# Mutating a minibinder against a cAMP-binding domain

The target is the cAMP-binding domain of CRP or of a regulatory subunit of cAMP-dependent protein kinases, from Acetoanaerobium.

Target sequence: MDTRLYNSLRKSIIFKDVSEVNFNEIVNEIPFRILDYKKNEILFFEGDDCNSIGIVLDGEVEVNKGLTIGKKVNITKIKAGDMFAEAVVFSQYHKFPATIEASSDSKVLFISRENIVKMCSKYPDFIEKFMGILSTKISILNNKVSLLSMKSIRHKILFYISKEGKQDKNGHLSIKIAKQDLANKIGVERPSLSRELIKMQDENMLNMDGKKITVICDINDYLI

Starting binder sequence: VRVPSPRRLEPYDWNPETGAFEPSPDPDDPYEGMTDEERRARFEALARERGLSEERIARQLALF

Backbone model:
């Protein structure tokens, strides 16, 4: 394997935390498949069978929901070092839920489902990394669902601080964040956020000092 | 079933025994043995079966 390909694969999200010894054994035991794609070329259509994960070694691909109906609706970009199909290849139906298209000339390395299983069975640091990536995505999705289901802006504020806050010297949870960024993170309009923060401060639920927001109330009294 | 590109893709596999990437034809290639005209027609048929619009089909064919 030439040095550039080796380094690109070694630094990829799935291999960067695997030991060098185990990575070199994997490279010496596991067949990888590479394809080169032209800009705008479709790699997979929505509904195609998914039997491999893809790692972008060079260039960029994008995930487009609804492309098969002639219109792009949602676009996620997968850059060099990142991967796709990791959440699909072991799913019950293992079919692409969206179309994958090269947004630039791209080199993509594929690892079959069978070889992922082989690596997981032999290398504890690989299975720990692979499961860790999936677990993190589940946690992020669960947090987004929780935020969307909350009925009030103050519930969303307290939930966000409960997840992202750090305990200060007085034992209170606090964050340092611009109000526009907080509004974006919890999916509300900034004027609505600002009004609710003022109400919560007036009710002695929190204090604001510039970008610092400190929760004074017992969060558990409000997050059930 | 996949709807692969009608372009003659040239996959290559890492062969650990030789320490090299080697040409590796896809044994499930739905276009094997076809002329360029036949590959385009086959892609159109597969893409229509999967519900692609005529605009998307033409865009992909224009790459090749």
């Amino acid at each position: 394997m030439d040095t550039r390909l080796y380094n690109s694969l070694r630094k990829s999200i799935i291999f960067k935390d695997v030991s060098e010894v185990n990575f070199n054994e994997i490279v010496n035991e596991i067949p990888f498949r590479i394809l080169d794609y032209k800009k705008n070329e479709i790699l997979f259509f929505e509904g195609d069978d998914c039997n491999s994960i893809g790692i972008v070694l060079d260039g960029e691909v994008e995930v487009n929901k609804g492309l098969t109906i002639g219109k792009k609706v949602n676009i996620t970009k997968i850059k060099a070092g990142d991967m796709f199909a990791e959440a699909v290849v072991f799913s019950q139906y293992h079919k692409f839920p969206a179309t994958i298209e090269a947004s630039s000339d791209s080199k993509v390395l594929f690892i079959s489902r069978e070889n992922i299983v082989k690596m997981c069975s032999k290398y504890p640091d690989f299975i720990e990394k692979f499961m860790g990536i999936l677990s993190t995505k589940i946690s992020i999705l669960n947090n987004k669902v929780s935020l969307l289901s909350m009925k009030s802006i103050r519930h969303k504020i307290l939930f966000y601080i409960s997840k992202e806050g750090k305990q200060d010297k007085n034992g209170h949870l606090s964050i340092k964040i611009a109000k526009q960024d907080l509004a974006n993170k919890i999916g509300v309009e900034r004027p609505s956020l600002s009004r609710e923060l003022i109400k919560m401060q007036d009710e002695n639920m929190l204090n604001m000092d510039g970008k610092k927001i400190t929760v004074i109330c017992d969060i558990n009294d409000y997050l059930i | 079933v996949r709807v692969p590109s009608p372009r003659r893709l040239e996959p290559y596999d890492w062969n650990p025994e030789t320490g090299a990437f080697e040409p590796s034809p896809d044994p499930d290639d739905p276009y094997e043995g076809m002329t360029d005209e036949e590959r385009r027609a086959r892609f159109e048929a597969l893409a229509r079966e999967r519900g692609l619009s005529e605009e998307r089909i033409a865009r992909q064919l224009a790459l090749f």

Every structure and every effect on binding described here is a computational prediction, not a measurement.

## Trial 1

Problem: In the starting design, the first baseline, binder loop residue Val3 rests against target Phe45 and hydrogen-bonds through its backbone to Asp48. Is the V3I variant predicted to bind worse than the baseline?

Solution: No, it is predicted to be about equivalent, and Val3 stays. Ile3 still meets Phe45 but loses the bond to Asp48. Either branched hydrophobic side chain seems to suit the ring.

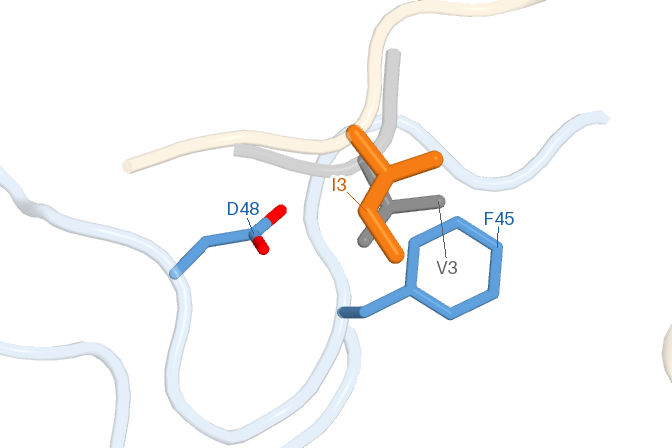
V3I, with the old side chain in gray, the new one in orange, and target Phe45 and Asp48 in blue. The close-ups each come from a single predicted structure, whose polar contacts are dashed; the discussion ignores those that don't recur across predictions.

## Trial 2

Problem: Phe43, in the binder's first helix, also lies against target Phe45. If F43N were made, would you expect a stronger or weaker binder?

Solution: Weaker, by prediction, so Phe43 is kept. The variant cannot be placed reliably on the target, leaving its contacts unknown. A small polar amide may be a poor substitute for a ring that covers Phe45 and perhaps supports the binder's fold.

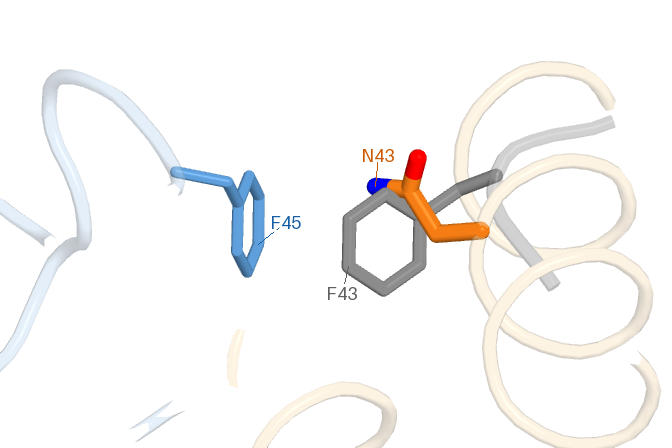
F43N, laid onto the baseline's pose, with target Phe45.

## Trial 3

Problem: Tyr12, in the binder's first strand, pairs backbones with target Ile34, leans on that residue and hydrogen-bonds to Lys107. Does Y12E strengthen or weaken the modelled complex?

Solution: It weakens the modelled complex and is dropped. No dependable binding arrangement emerges, so the cause is uncertain. Glutamate gives up the aromatic surface and may be repelled by nearby target Asp36.

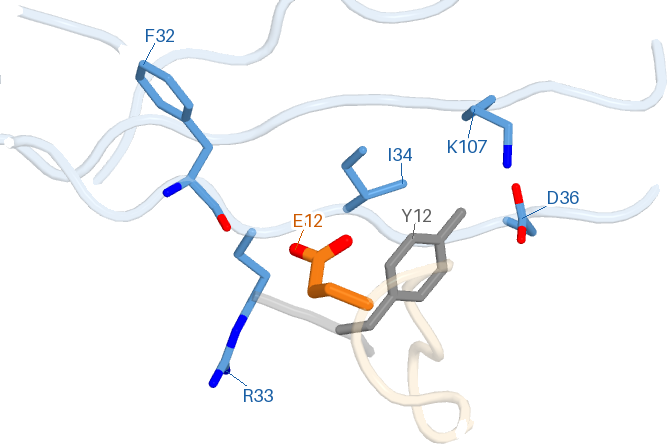
Y12E, laid onto the baseline's pose, with target Ile34, Asp36, Lys107 and neighbors.

## Trial 4

Problem: Pro16, in the loop between the binder's strands, touches target Asn28 and Glu29. Is P16E an upgrade?

Solution: No, it is a predicted downgrade, and Pro16 remains. The variant's placement is too uncertain to read contacts from. Proline may hold the turn in shape, whereas glutamate would loosen it and bring a like charge toward Glu29.

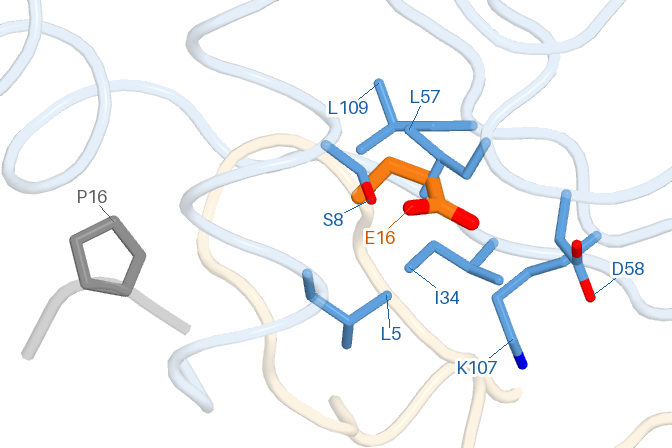
P16E, laid onto the baseline's pose, with target residues including Leu5, Ile34 and Lys107.

## Trial 5

Problem: Gln60, in the binder's second helix, hydrogen-bonds to the backbone of target Asn40 and Ile42 and lies against Ile42. Is the Q60T variant predicted to bind worse than the baseline?

Solution: No, predicted binding is about the same, and Gln60 stays. The shorter Thr60 loses those contacts and only grazes target Phe45. Gains elsewhere may compensate, including a salt bridge from binder Asp26 to target Arg33.

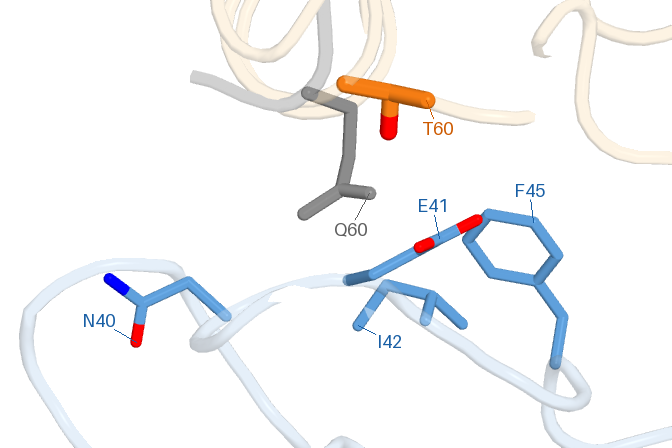
Q60T with target Asn40, Glu41, Ile42 and Phe45.

## Trial 6

Problem: Arg56, in the binder's second helix, forms a salt bridge with target Glu101. If R56N were made, would you expect a stronger or weaker binder?

Solution: Far stronger, by prediction, and R56N enters the baseline. Asn56 gives up the bridge and settles against target Phe45. Elsewhere, binder Leu9 gains contact with target Tyr37 and binder Tyr12 with target Asp36, while binder Asp13 loses its salt bridge to target Arg33. A shorter, neutral side chain may let the binder seat better, though the contacts do not fully explain so large a gain.

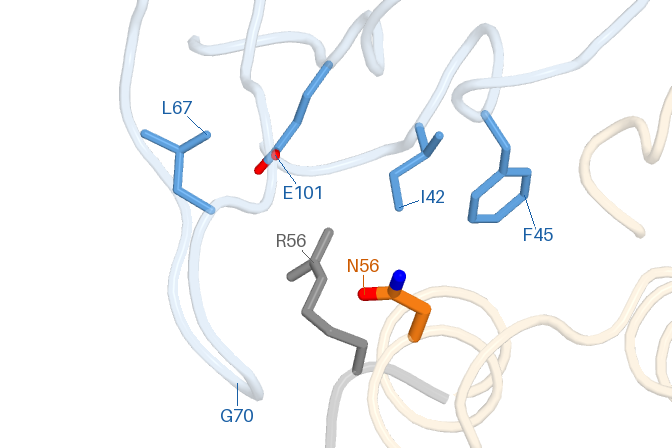
R56N with target Ile42, Phe45, Leu67, Gly70 and Glu101.

## Trial 7

Problem: Binder Asn56 now sits against target Phe45. Does N56L, which puts a hydrophobic side chain of similar size there, strengthen or weaken the modelled complex?

Solution: It weakens the modelled complex, so Asn56 is retained. Leu56 touches more of the target, reaching Ile42, Phe45, Leu67 and Thr68, but the recently gained contacts of binder Leu9 and Tyr12 disappear. Extra local packing may come at the expense of the fit elsewhere.

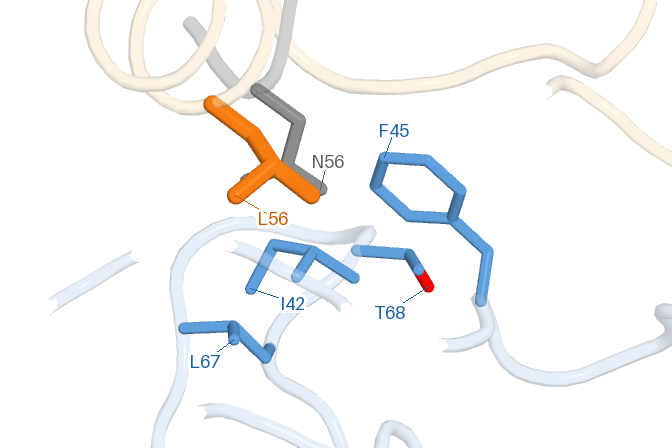
N56L with target Ile42, Phe45, Leu67 and Thr68.

## Trial 8

Problem: Phe21, in the binder's second strand, contacts target Asp2, Leu5 and Ile34, and its backbone hydrogen-bonds to Asp2. Is F21Y an upgrade?

Solution: No, the prediction is more of a sidegrade, and Phe21 stays. Tyr21 hydrogen-bonds to both the backbone and side chain of Asp2 and still touches Leu5, but leaves Ile34. The polar gain and hydrophobic loss may roughly cancel.

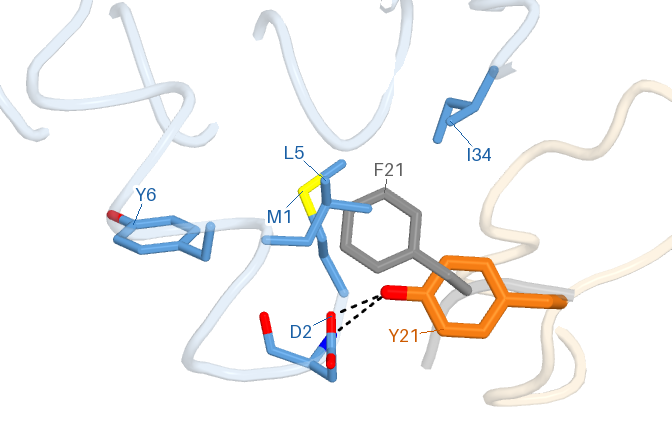
F21Y with target Met1, Asp2, Leu5, Tyr6 and Ile34.

## Trial 9

Problem: In the current baseline, binder Tyr12 pairs backbones with target Ile34, touches Ile34 and Asp36, and hydrogen-bonds to Asp36. Is the Y12R variant predicted to bind worse than the baseline?

Solution: No, it is predicted to bind better, and the baseline becomes Y12R/R56N. Arg12 preserves the backbone pairing and forms a salt bridge with Asp36, despite lying near positively charged target Lys107. Binder Asp13 also regains its bridge to target Arg33. Complementing Asp36 is a likely reason, and it fits the earlier setback with glutamate here.

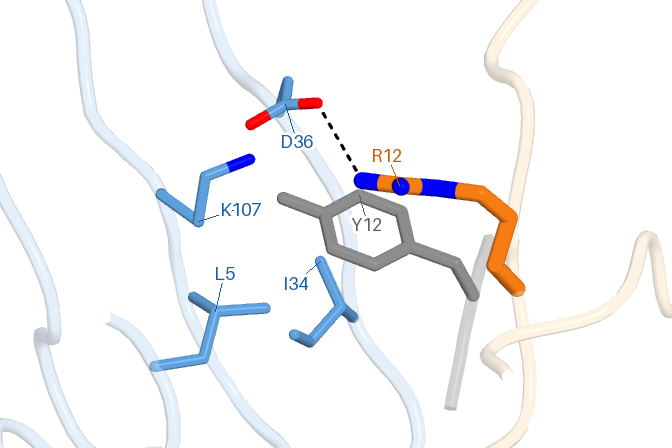
Y12R with target Leu5, Ile34, Asp36 and Lys107.

## Trial 10

Problem: Arg50, in the binder's first helix, lies against target Asp48, forms a salt bridge with it and hydrogen-bonds to the backbone of Glu46 and Gly47. If R50S were made, would you expect a stronger or weaker binder?

Solution: A weaker one is predicted, so Arg50 stays. Ser50 makes no lasting contact with the target, and binder Val3 loses its backbone bond to Asp48. Serine probably lacks both the reach and the charge to hold this acidic loop.

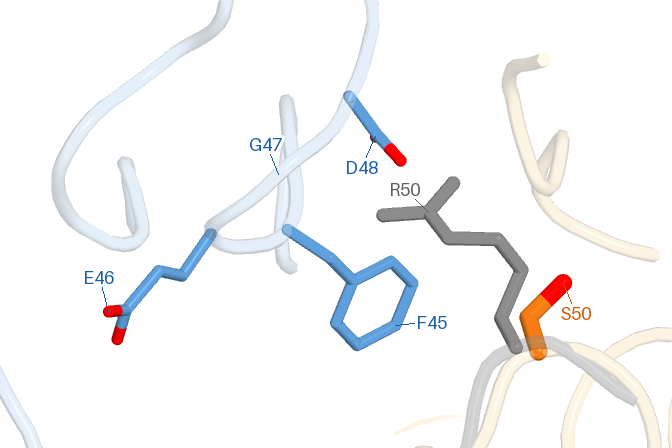
R50S with target Phe45, Glu46, Gly47 and Asp48.

## Trial 11

Problem: Binder Arg50 still engages target Glu46, Gly47 and Asp48. Does R50N, which offers an amide in its place, strengthen or weaken the modelled complex?

Solution: It weakens the modelled complex and is discarded. Like serine, Asn50 finds no consistent partner on the target. Together, these mutations suggest that polarity is not enough and that the loop favors a long, positive side chain.

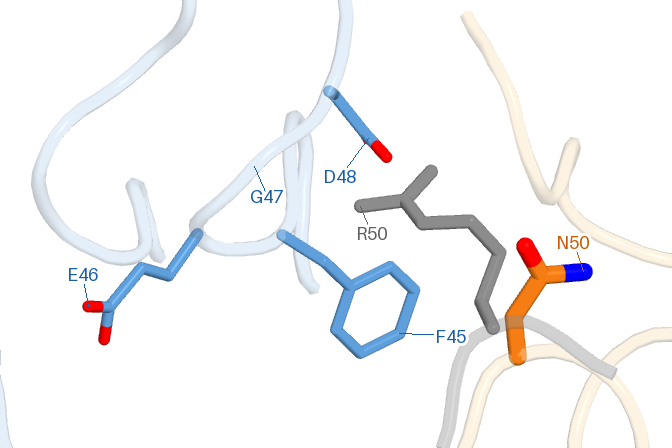
R50N with target Phe45, Glu46, Gly47 and Asp48.

## Trial 12

Problem: Pro11, in the binder's first strand, nestles against target Arg33 and Leu35. Is P11S an upgrade?

Solution: Yes, it is a predicted upgrade, and the baseline becomes P11S/Y12R/R56N. Ser11 hydrogen-bonds to Arg33, and binder Glu10 gains a backbone pairing with target Asp36, although binder Trp14 loses its pairing with target Phe32. Besides adding a hydroxyl, the mutation removes proline's constraining ring, which may let this part of the strand align better with the target's.

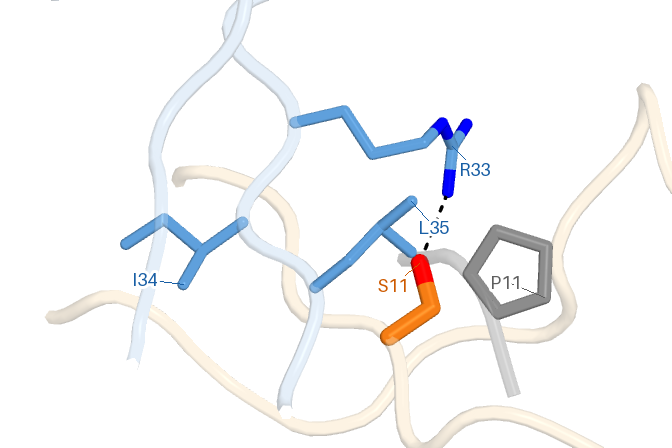
P11S with target Arg33, Ile34 and Leu35.

## Trial 13

Problem: Asp13, in the same binder strand, forms a salt bridge with target Arg33. Is the D13P variant predicted to bind worse than the baseline?

Solution: Yes, it is predicted to be worse, and Asp13 is kept. Pro13 merely brushes target Phe32, the bridge is gone, and binder Pro27 loses touch with Arg33. Both the missing charge and proline's poor fit in strands could contribute, and this trial cannot separate them.

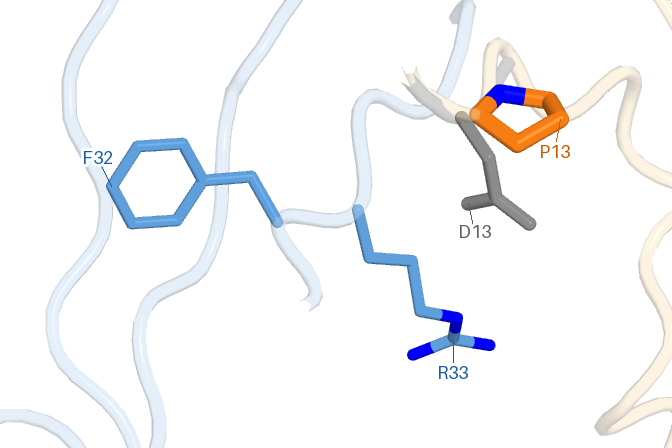
D13P with target Phe32 and Arg33.

## Trial 14

Problem: Binder loop residue Arg7 forms a salt bridge with target Glu41, hydrogen-bonds to the backbone of Asp36 and lies along Lys38 despite their like charges. If R7K were made, would you expect a stronger or weaker binder?

Solution: Far weaker, by prediction, so Arg7 remains. Lys7 keeps the positive charge but holds no stable contact with the target. The site probably depends on arginine's broad guanidinium group, which can donate hydrogen bonds to a carboxylate and a backbone carbonyl across a span that lysine may not cover.

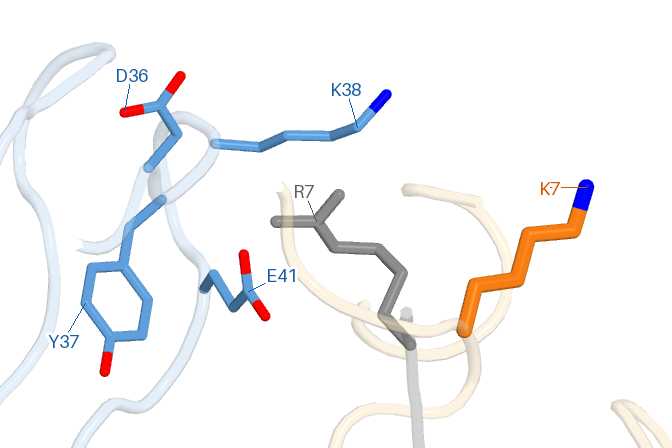
R7K with target Asp36, Tyr37, Lys38 and Glu41.

## Trial 15

Problem: Binder Gln60 now hydrogen-bonds to the backbone of target Ile42 and touches Ile42 and Phe45. Does Q60V strengthen or weaken the modelled complex?

Solution: It does neither in the prediction, and Gln60 stays. Val60 retains only the Phe45 contact, and some contacts near the binder's N-terminus also lapse. As with threonine, the result suggests that glutamine's hydrogen bonding is dispensable here.

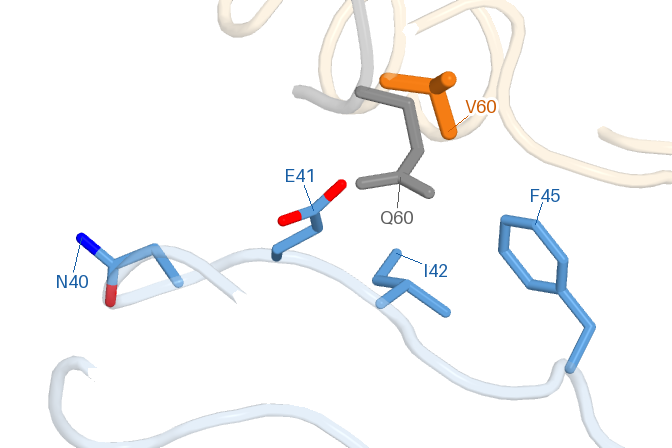
Q60V with target Asn40, Glu41, Ile42 and Phe45.

## The best design and what the target favors

The best design is P11S/Y12R/R56N, which is predicted to bind far better than the starting design.

Final sequence: VRVPSPRRLESRDWNPETGAFEPSPDPDDPYEGMTDEERRARFEALARERGLSEENIARQLALF

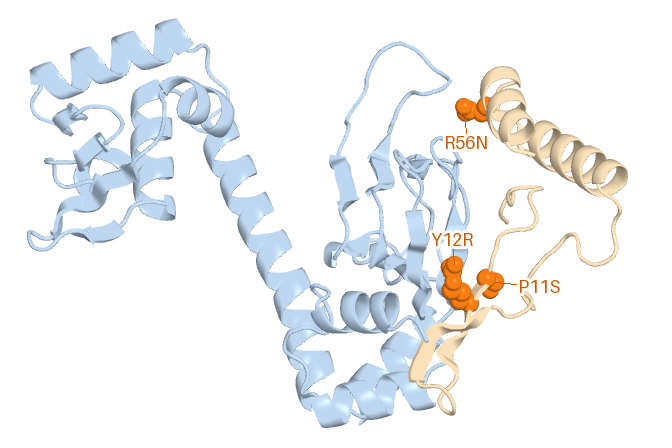
The whole final complex, with the target in pale blue, the binder in pale orange and the side chains changed by P11S/Y12R/R56N as orange spheres.

The predictions favor a binder strand that pairs with the target's stretch from Arg33 to Asp36 and complements its charges. Binder Ser11 and Asp13 engage Arg33, while Arg12 meets Asp36. Proline at 11 or 13 and glutamate at 12 fare worse, although proline is preferred to glutamate at loop position 16.

They also favor arginine at binder positions 7 and 50, where it links an acidic target side chain, Glu41 or Asp48, with nearby target backbone. Avoid short polar residues at 50, and even lysine at 7. Salt bridges are not always worth keeping, however. At 56, beside target Phe45, small and neutral asparagine is favored over leucine and strongly over arginine.

Nonpolar contacts complete the modelled interface. Binder Val3 and Leu52 cover target Phe45, while binder Trp14 and Phe21 lie near target Tyr6, though Leu52 and Trp14 are untested. Phenylalanine is favored over asparagine at binder position 43, even though it is not among the final contacts. The predictions tolerate isoleucine at 3, tyrosine at 21, and threonine or valine at 60, without any clear gain.